# Mutating a minibinder against a bacterial PhnB-like protein

A methionine in a proline-rich loop is the landmark of this site on the target, a bacterial PhnB-like domain-containing protein. More methionines lie nearby, along with strands bearing polar and charged side chains.

Target sequence: MQLVAYLLFDGNAEEAFDFYARCLGGKVTRLSRFGEAPPEMPMPPEMRDKVMHIRLEVGDAVLMASDAMSSMGPYEPIKSCSVAIQLDAPAEAERIFHALAEGGTVQMPIGETFWSARFGMLVDRYGVPWMVNCPPAQ

Starting binder, 68 residues: GKQEFIEKILEVIKEVIKYAGKPMTLDEVRERFKDYLEKMDDDELMRFFLFAIAEAKKYMKEAEEANQ

This is the structural model for those sequences.
């Protein structure tokens, strides 16, 4: 069993996942758009270029997303949820935090805490909240 | 399994097309869509199914309102 977050974006899932691939040193391994369906499938024209499914792999970790479907109602921003990144290298934790925070909002600057060698919180330029945590050395 | 799920998706596609395009038989829908769906992984199949259901519900609602 694996738990994987599935995110919804407001038309910019591909841009966001390309950004995460660069920040995290990962790779987009799957991308399909609604418009790849046979033409007999009716859909609003603006849906054709939107992402039906996108998959990011970072080592063994996986993130997935779609662009929100207009037929499911207005897009709602991500709320009361964060993607947590846990890693063992403080320098890499700082690099990843600052990369993700570019164009976004820092909620808690990355730094040492009493429970962690590095911890930080941010909302990225696409509205996704992140936590980056590097636990203390053993 | 996956083949049973694909058959359910084909039925939903047929319903969407019936209300929003040129009607097609289930055999015609299968001919046009089965290879497309069979290339999908499980996540893609789920996402396409949700899309097809949403479109079917939208068109059914519009058809009911037009009969008022």
């Amino acid at each position: 069993m694996q738990l994987v977050a599935y995110l919804l974006f407001d038309g910019n899932a591909e841009e966001a996942f390309d950004f995460y691939a660069r920040c995290l040193g990962g790779k987009v391994t799957r991308l399909s758009r609604f418009g790849e369906a046979p033409p007999e499938m009716p859909m609003p024209p603006e849906m054709r270029d939107k992402v039906m499914h996108i998959r990011l792999e970072v080592g063994d970790a996986v993130l997935m997303a779609s662009d929100a479907m207009s037929s499911m109602g207005p897009y709602e921003p991500i709320k009361s949820c964060s993607v947590a990144i846990q890693l063992d290298a403080p320098a890499e934790a700082e690099r990843i935090f600052h990369a993700l925070a570019e164009g976004g909002t820092v909620q808690m600057p990355i730094g040492e805490t009493f429970w962690s060698a590095r911890f930080g919180m941010l909302v990225d330029r696409y509205g996704v909240p992140w936590m980056v945590n590097c636990p203390p050395a053993q | 399994g996956k083949q049973e799920f694909i058959e359910k998706i084909l039925e939903v596609i047929k319903e969407v097309i019936k209300y929003a395009g040129k009607p097609m038989t289930l055999d015609e829908v299968r001919e046009r869509f089965k290879d497309y769906l069979e290339k999908m992984d499980d996540d893609e199949l789920m996402r396409f199914f949700l899309f097809a259901i949403a479109e079917a519900k939208k068109y059914m609602k519009e058809a009911e309102e037009a009969n008022q």

At the start, binder helices 1 and 2 meet the target's loop from Ala37 to Pro42, while helix 3 reaches both Met41 and the strands. All structures and binding effects here, however believable, are computed rather than measured. Each variant is built from and compared with the baseline, the best design so far.

## I13V/V16A

What happens when two side chains on binder helix 1 shrink?

Result: Predicted affinity increases, and I13V/V16A becomes the baseline. Binder Val13 still meets target Met41, while Ala16 keeps target Pro42 but leaves Met41, which binder Glu55 now touches. The smaller residues may let the loop settle better, though neither is tested alone here.

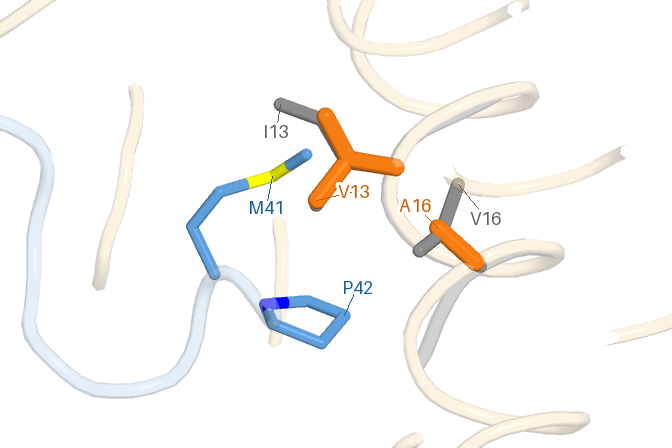
I13V/V16A beside Met41 and Pro42, with old side chains gray, new ones orange and target residues blue. The close-ups each come from a single predicted structure, whose polar contacts are dashed; the description keeps to bonds found in a majority of the models.

## F33I

Can isoleucine stand in for the aromatic ring of binder Phe33 on helix 2?

Result: F33I is predicted to be deleterious. Phenylalanine lies against target Pro38, Glu40 and Met41, whereas isoleucine reaches only Pro38. A broad, flat ring probably covers this loop better than a branched chain.

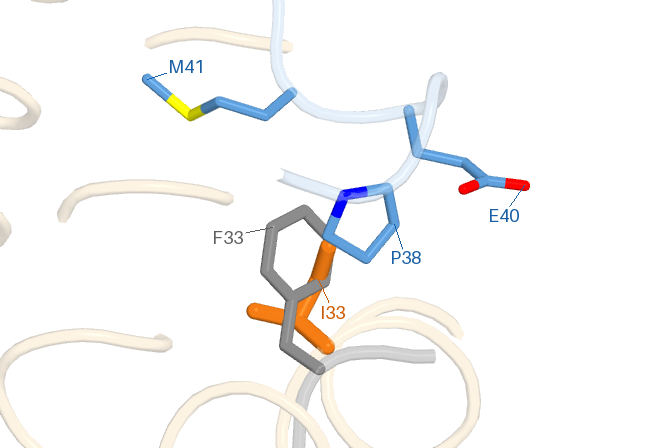
F33I with target Pro38, Glu40 and Met41.

## K58L

What does leucine do in place of binder Lys58 on helix 3?

Result: The predicted effect is strongly negative, so lysine stays. Lys58 only grazes target Pro44 and Ser71, and the variant cannot be placed reliably on the target. Such faint contacts do not explain the drop.

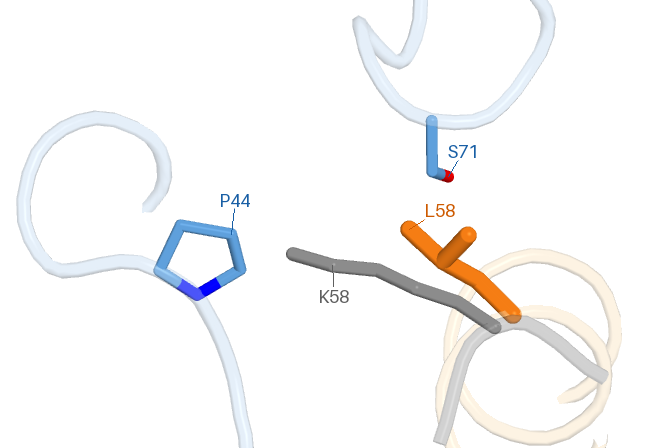
K58L, overlaid on the earlier design's pose, with target Pro44 and Ser71.

## D43S/E55W

How does helix 3 fare when two acids become serine and tryptophan?

Result: Predicted affinity decreases sharply, and the pair is dropped. Binder Trp55 spreads over target Phe34, Met41, Met43, Pro44 and Met69, but lacks glutamate's hydrogen bond to Ser71. Binder Ser43 keeps target Met64 and loses His53, and the salt bridge from binder Asp41 to target Arg30 disappears. Lost polar contacts or excess bulk could be responsible; wider contact alone does not ensure improvement.

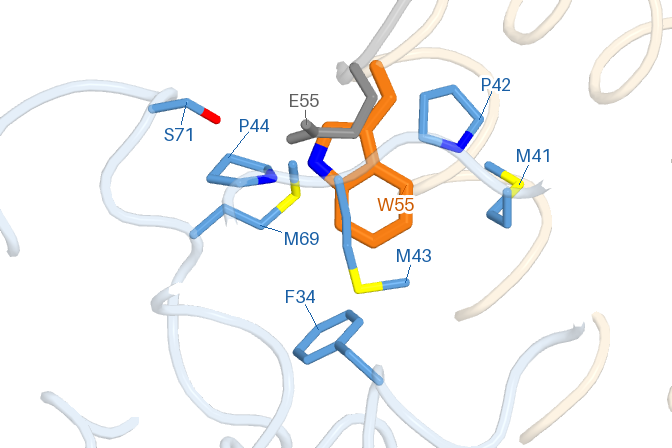
E55W with target Phe34, Met41, Pro42, Met43, Pro44, Met69 and Ser71.

## F51N

What if binder Phe51 on helix 3 becomes a small, polar asparagine?

Result: The predicted effect is negative, and the baseline stands. The ring sits among target Phe34, Met41, Met43 and Met69, while asparagine retains only Phe34 and Met69. An amide likely fills this greasy hollow poorly, and new contacts from binder Glu55 and Lys58 do not compensate.

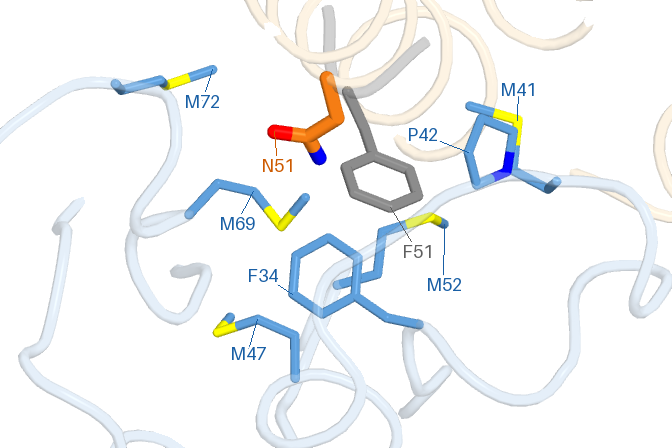
F51N with target Phe34, Met41, Pro42, Met47, Met52, Met69 and Met72.

## D43A/E44I/L50A

What follows from making binder Asp43 and Glu44 nonpolar while shortening Leu50?

Result: The combination is predicted to be strongly deleterious and is discarded. Binder Ile44 touches only target His53, giving up the salt bridge to Arg30, the hydrogen bond to Ser32 and contact with Met52. Binder Ala43 loses target Met64, while position 50 stays marginal. Removing the carboxylate at 44 is a plausible cause, but it is not isolated.

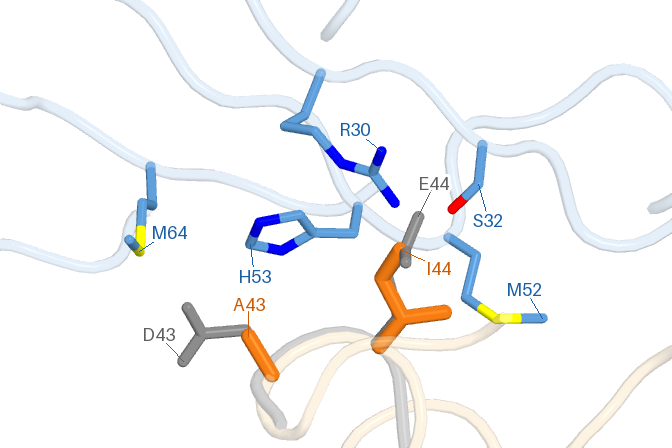
D43A/E44I with target Arg30, Ser32, Met52, His53 and Met64.

## A16Q/D41E

How do longer side chains behave at binder positions 16 and 41?

Result: There is a large decrease in predicted affinity, and neither is kept. Binder Gln16 touches target Pro42 as alanine does. Glu41, in a binder loop, rests against target Arg30 without aspartate's salt bridge, suggesting that geometry matters as well as charge. Binder Asp43 also loses target His53, and binder Glu55 loses target Met41.

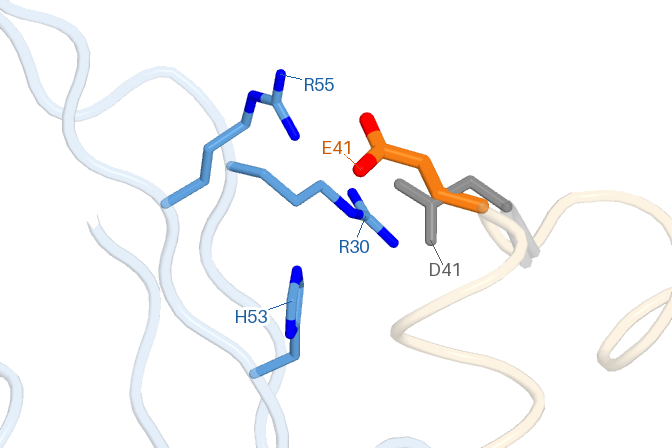
D41E with target Arg30, His53 and Arg55.

## F33M/E44D/Y59I

What comes of replacing two binder aromatics and shortening Glu44?

Result: Predicted affinity decreases, leaving the baseline in place. Binder Asp44 preserves the bonds to target Arg30 and Ser32, though not the His53 contact, and binder Ile59 still meets target Pro42. Binder Met33 reaches only target Pro38. This echoes F33I and makes the missing ring a reasonable suspect.

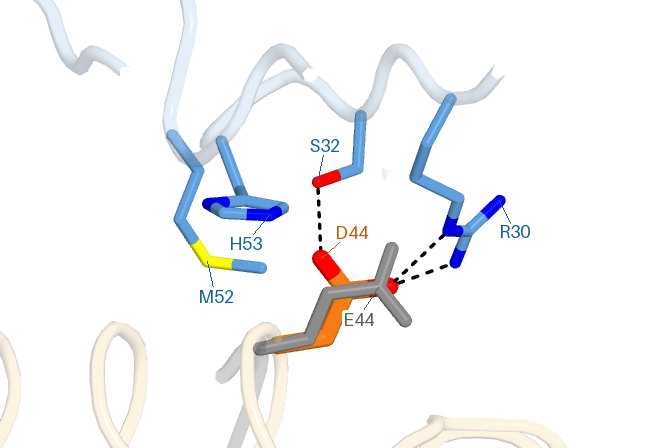
E44D with target Arg30, Ser32, Met52 and His53.

## E55M

What if binder Glu55 becomes methionine, with no other mutation?

Result: E55M is predicted to be beneficial and joins the baseline. Glutamate touches target Met41 and hydrogen-bonds to Ser71; methionine gives up that bond and nestles against Met41, Pro42, Met43 and Met47. Binder Ala54, Lys58 and Tyr59 gain contacts too, although some packing against target Met52 is lost. A flexible, uncharged chain seems to suit this nonpolar patch.

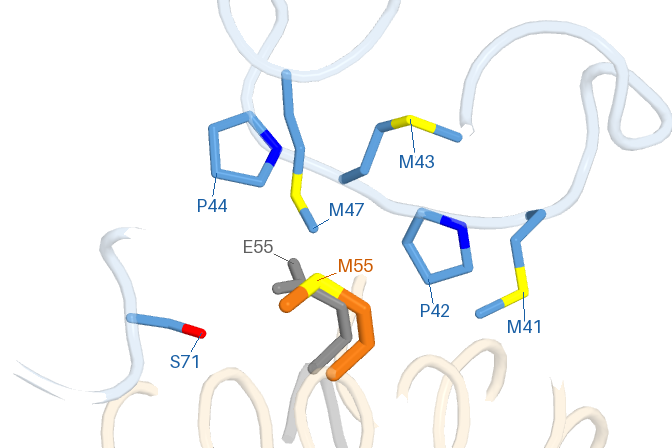
E55M with target Met41, Pro42, Met43, Pro44, Met47 and Ser71.

## I17N/F33L/D41G

How does the binder respond to asparagine at 17, leucine at 33 and glycine at 41?

Result: The predicted effect is strongly negative, and all three are set aside. Binder Asn17 gains a hydrogen bond to the backbone of target Glu40, but binder Leu33 misses target Met41. Binder Gly41 loses what is, in this baseline, only a slight touch on target Arg30. Binder Arg47, Met55 and Tyr59 shed contacts as well, so the cost may be spread across the interface.

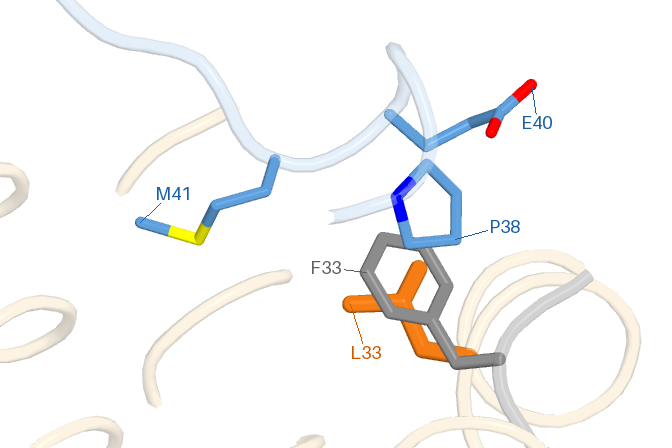
F33L with target Pro38, Glu40 and Met41.

## I17L/M40L/F49H

What about leucines at binder positions 17 and 40, with histidine at 49?

Result: The predicted effect is positive, and all three carry forward. Binder residue 17 shifts from target Glu40 to Pro42, which binder Ala16 releases, and binder Tyr59 gains a hydrogen bond to the backbone of target Met43. Neither Leu40 nor His49 holds a lasting contact with the target. A better fit along the loop is plausible, but no single mutation can take the credit.

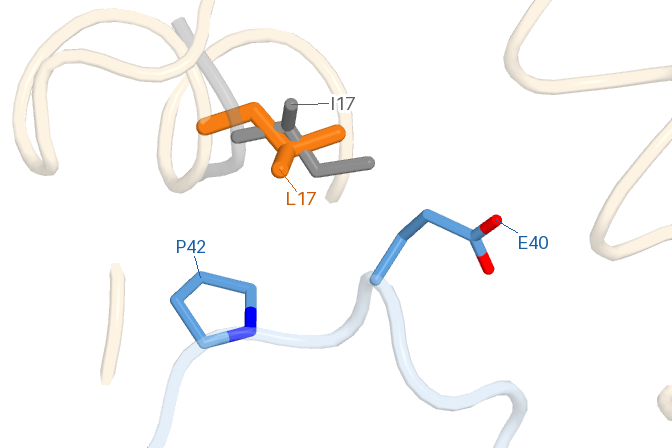
I17L with target Glu40 and Pro42.

## K58L on the current baseline

How does leucine at binder position 58 fare in this background?

Result: This time K58L is predicted to be neutral, and it is not adopted. Lysine and leucine both lie against target Pro44 and Ser71, presumably through their hydrocarbon portions. The contrast with the earlier variant shows that a predicted effect can depend on the rest of the sequence.

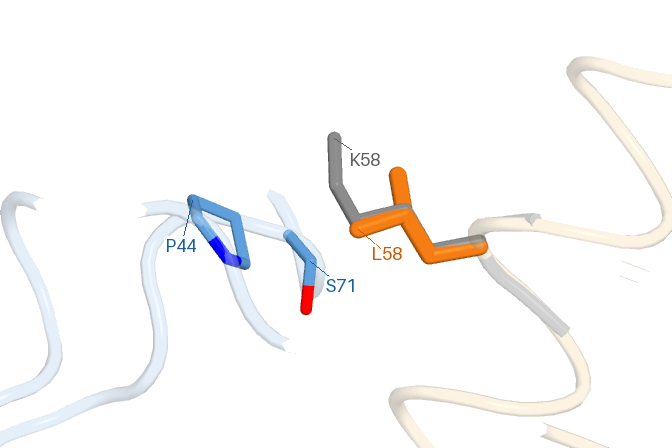
K58L with target Pro44 and Ser71.

## L50Q

What does a polar glutamine do in place of binder Leu50?

Result: Predicted affinity is essentially unchanged, and leucine stays. Either side chain merely brushes target Met69, so the position probably contributes little.

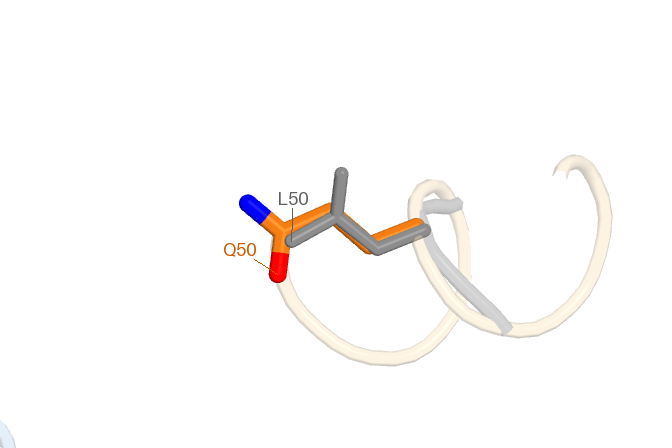
L50Q, with no target residue near enough to draw.

## V13I

What if binder position 13 returns to its original isoleucine?

Result: The reversal is predicted to be neutral, so valine remains. Both residues touch target Met41, and a new contact between binder Phe48 and target Ala37 brings no evident gain. This hints that V16A mattered more in the first variant, though the background has since changed.

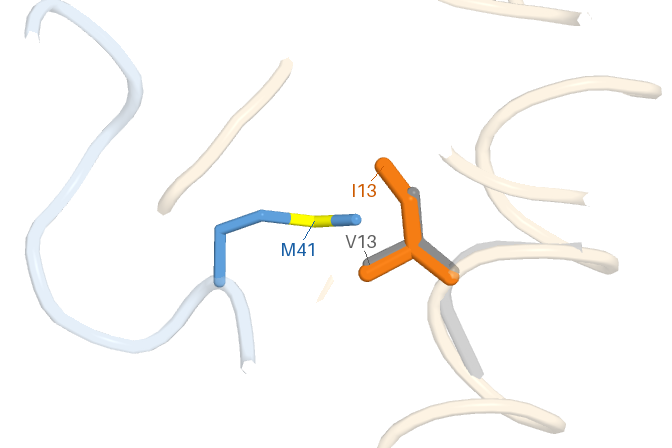
V13I with target Met41.

## L10Y/R47W/M55Q

How do aromatics at binder positions 10 and 47 combine with glutamine at 55?

Result: Predicted affinity decreases steeply, and the baseline holds. Binder Trp47 keeps a hydrogen bond to target Tyr6 and reaches Met69, but loses arginine's bond to Ser66 and contact with His53. Binder Gln55 bonds to the backbone of target Pro42 while leaving Met43 and Met47. Position 10 stays off the interface. Either set of losses could matter, as could an effect of Tyr10 on the binder's fold.

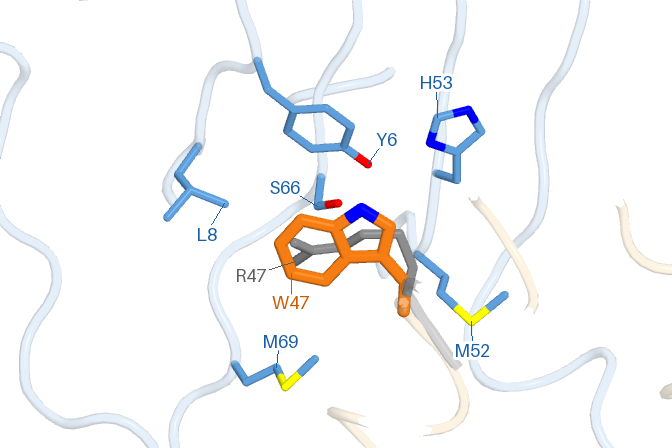
R47W with target Tyr6, Leu8, Met52, His53, Ser66 and Met69.

## M55E

What happens when glutamate is restored at binder position 55?

Result: M55E is predicted to be deleterious, so methionine is retained. Glutamate recovers the hydrogen bond to target Ser71 but loses Pro42, Met43 and Met47, and binder Phe51, Ala54 and Lys58 also lose contacts. Single mutations in both directions now suggest that nonpolar packing here outweighs that hydrogen bond.

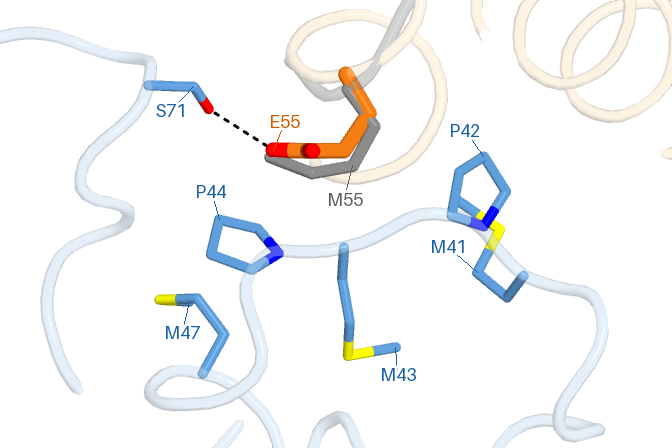
M55E with target Met41, Pro42, Met43, Pro44, Met47 and Ser71.

## I13V/V16A/I17L/M40L/F49H/E55M

The best design overall carries these six mutations. Its predicted binding is far better than that of the start, and its interface is modelled with confidence.

Final binder: GKQEFIEKILEVVKEALKYAGKPMTLDEVRERFKDYLEKLDDDELMRFHLFAIAMAKKYMKEAEEANQ

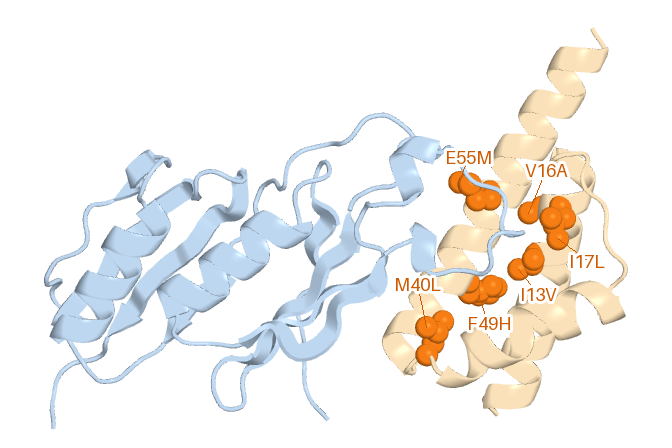
The final complex, with the target pale blue, the binder pale orange and side chains that differ from the start as orange spheres.

## What does this target want from a binder?

The predictions favor nonpolar cover for the target's methionine-rich loop and its surroundings. The clearest evidence is for phenylalanine at binder position 33, across target Pro38, Glu40 and Met41; phenylalanine at 51, among target Phe34 and the methionines; and methionine at 55, against target Met41, Pro42, Met43 and Met47. On helix 1, valine or isoleucine serves at 13, while Ala16 and Leu17 are favored as parts of combinations.

On the target's strands, the predictions favor well-placed polar partners: binder Asp41 and Glu44 for target Arg30, Glu44 also for target Ser32, binder Asp43 beside target His53, and binder Arg47 for target Tyr6 and Ser66. This advice is less certain, because these positions change only alongside others.

Binder position 50 tolerates glutamine, and 58 tolerates leucine only in the later background. The predictions argue against removing the rings at 33 and 51, placing glutamate at 55, or trading the polar network for extra hydrophobic bulk.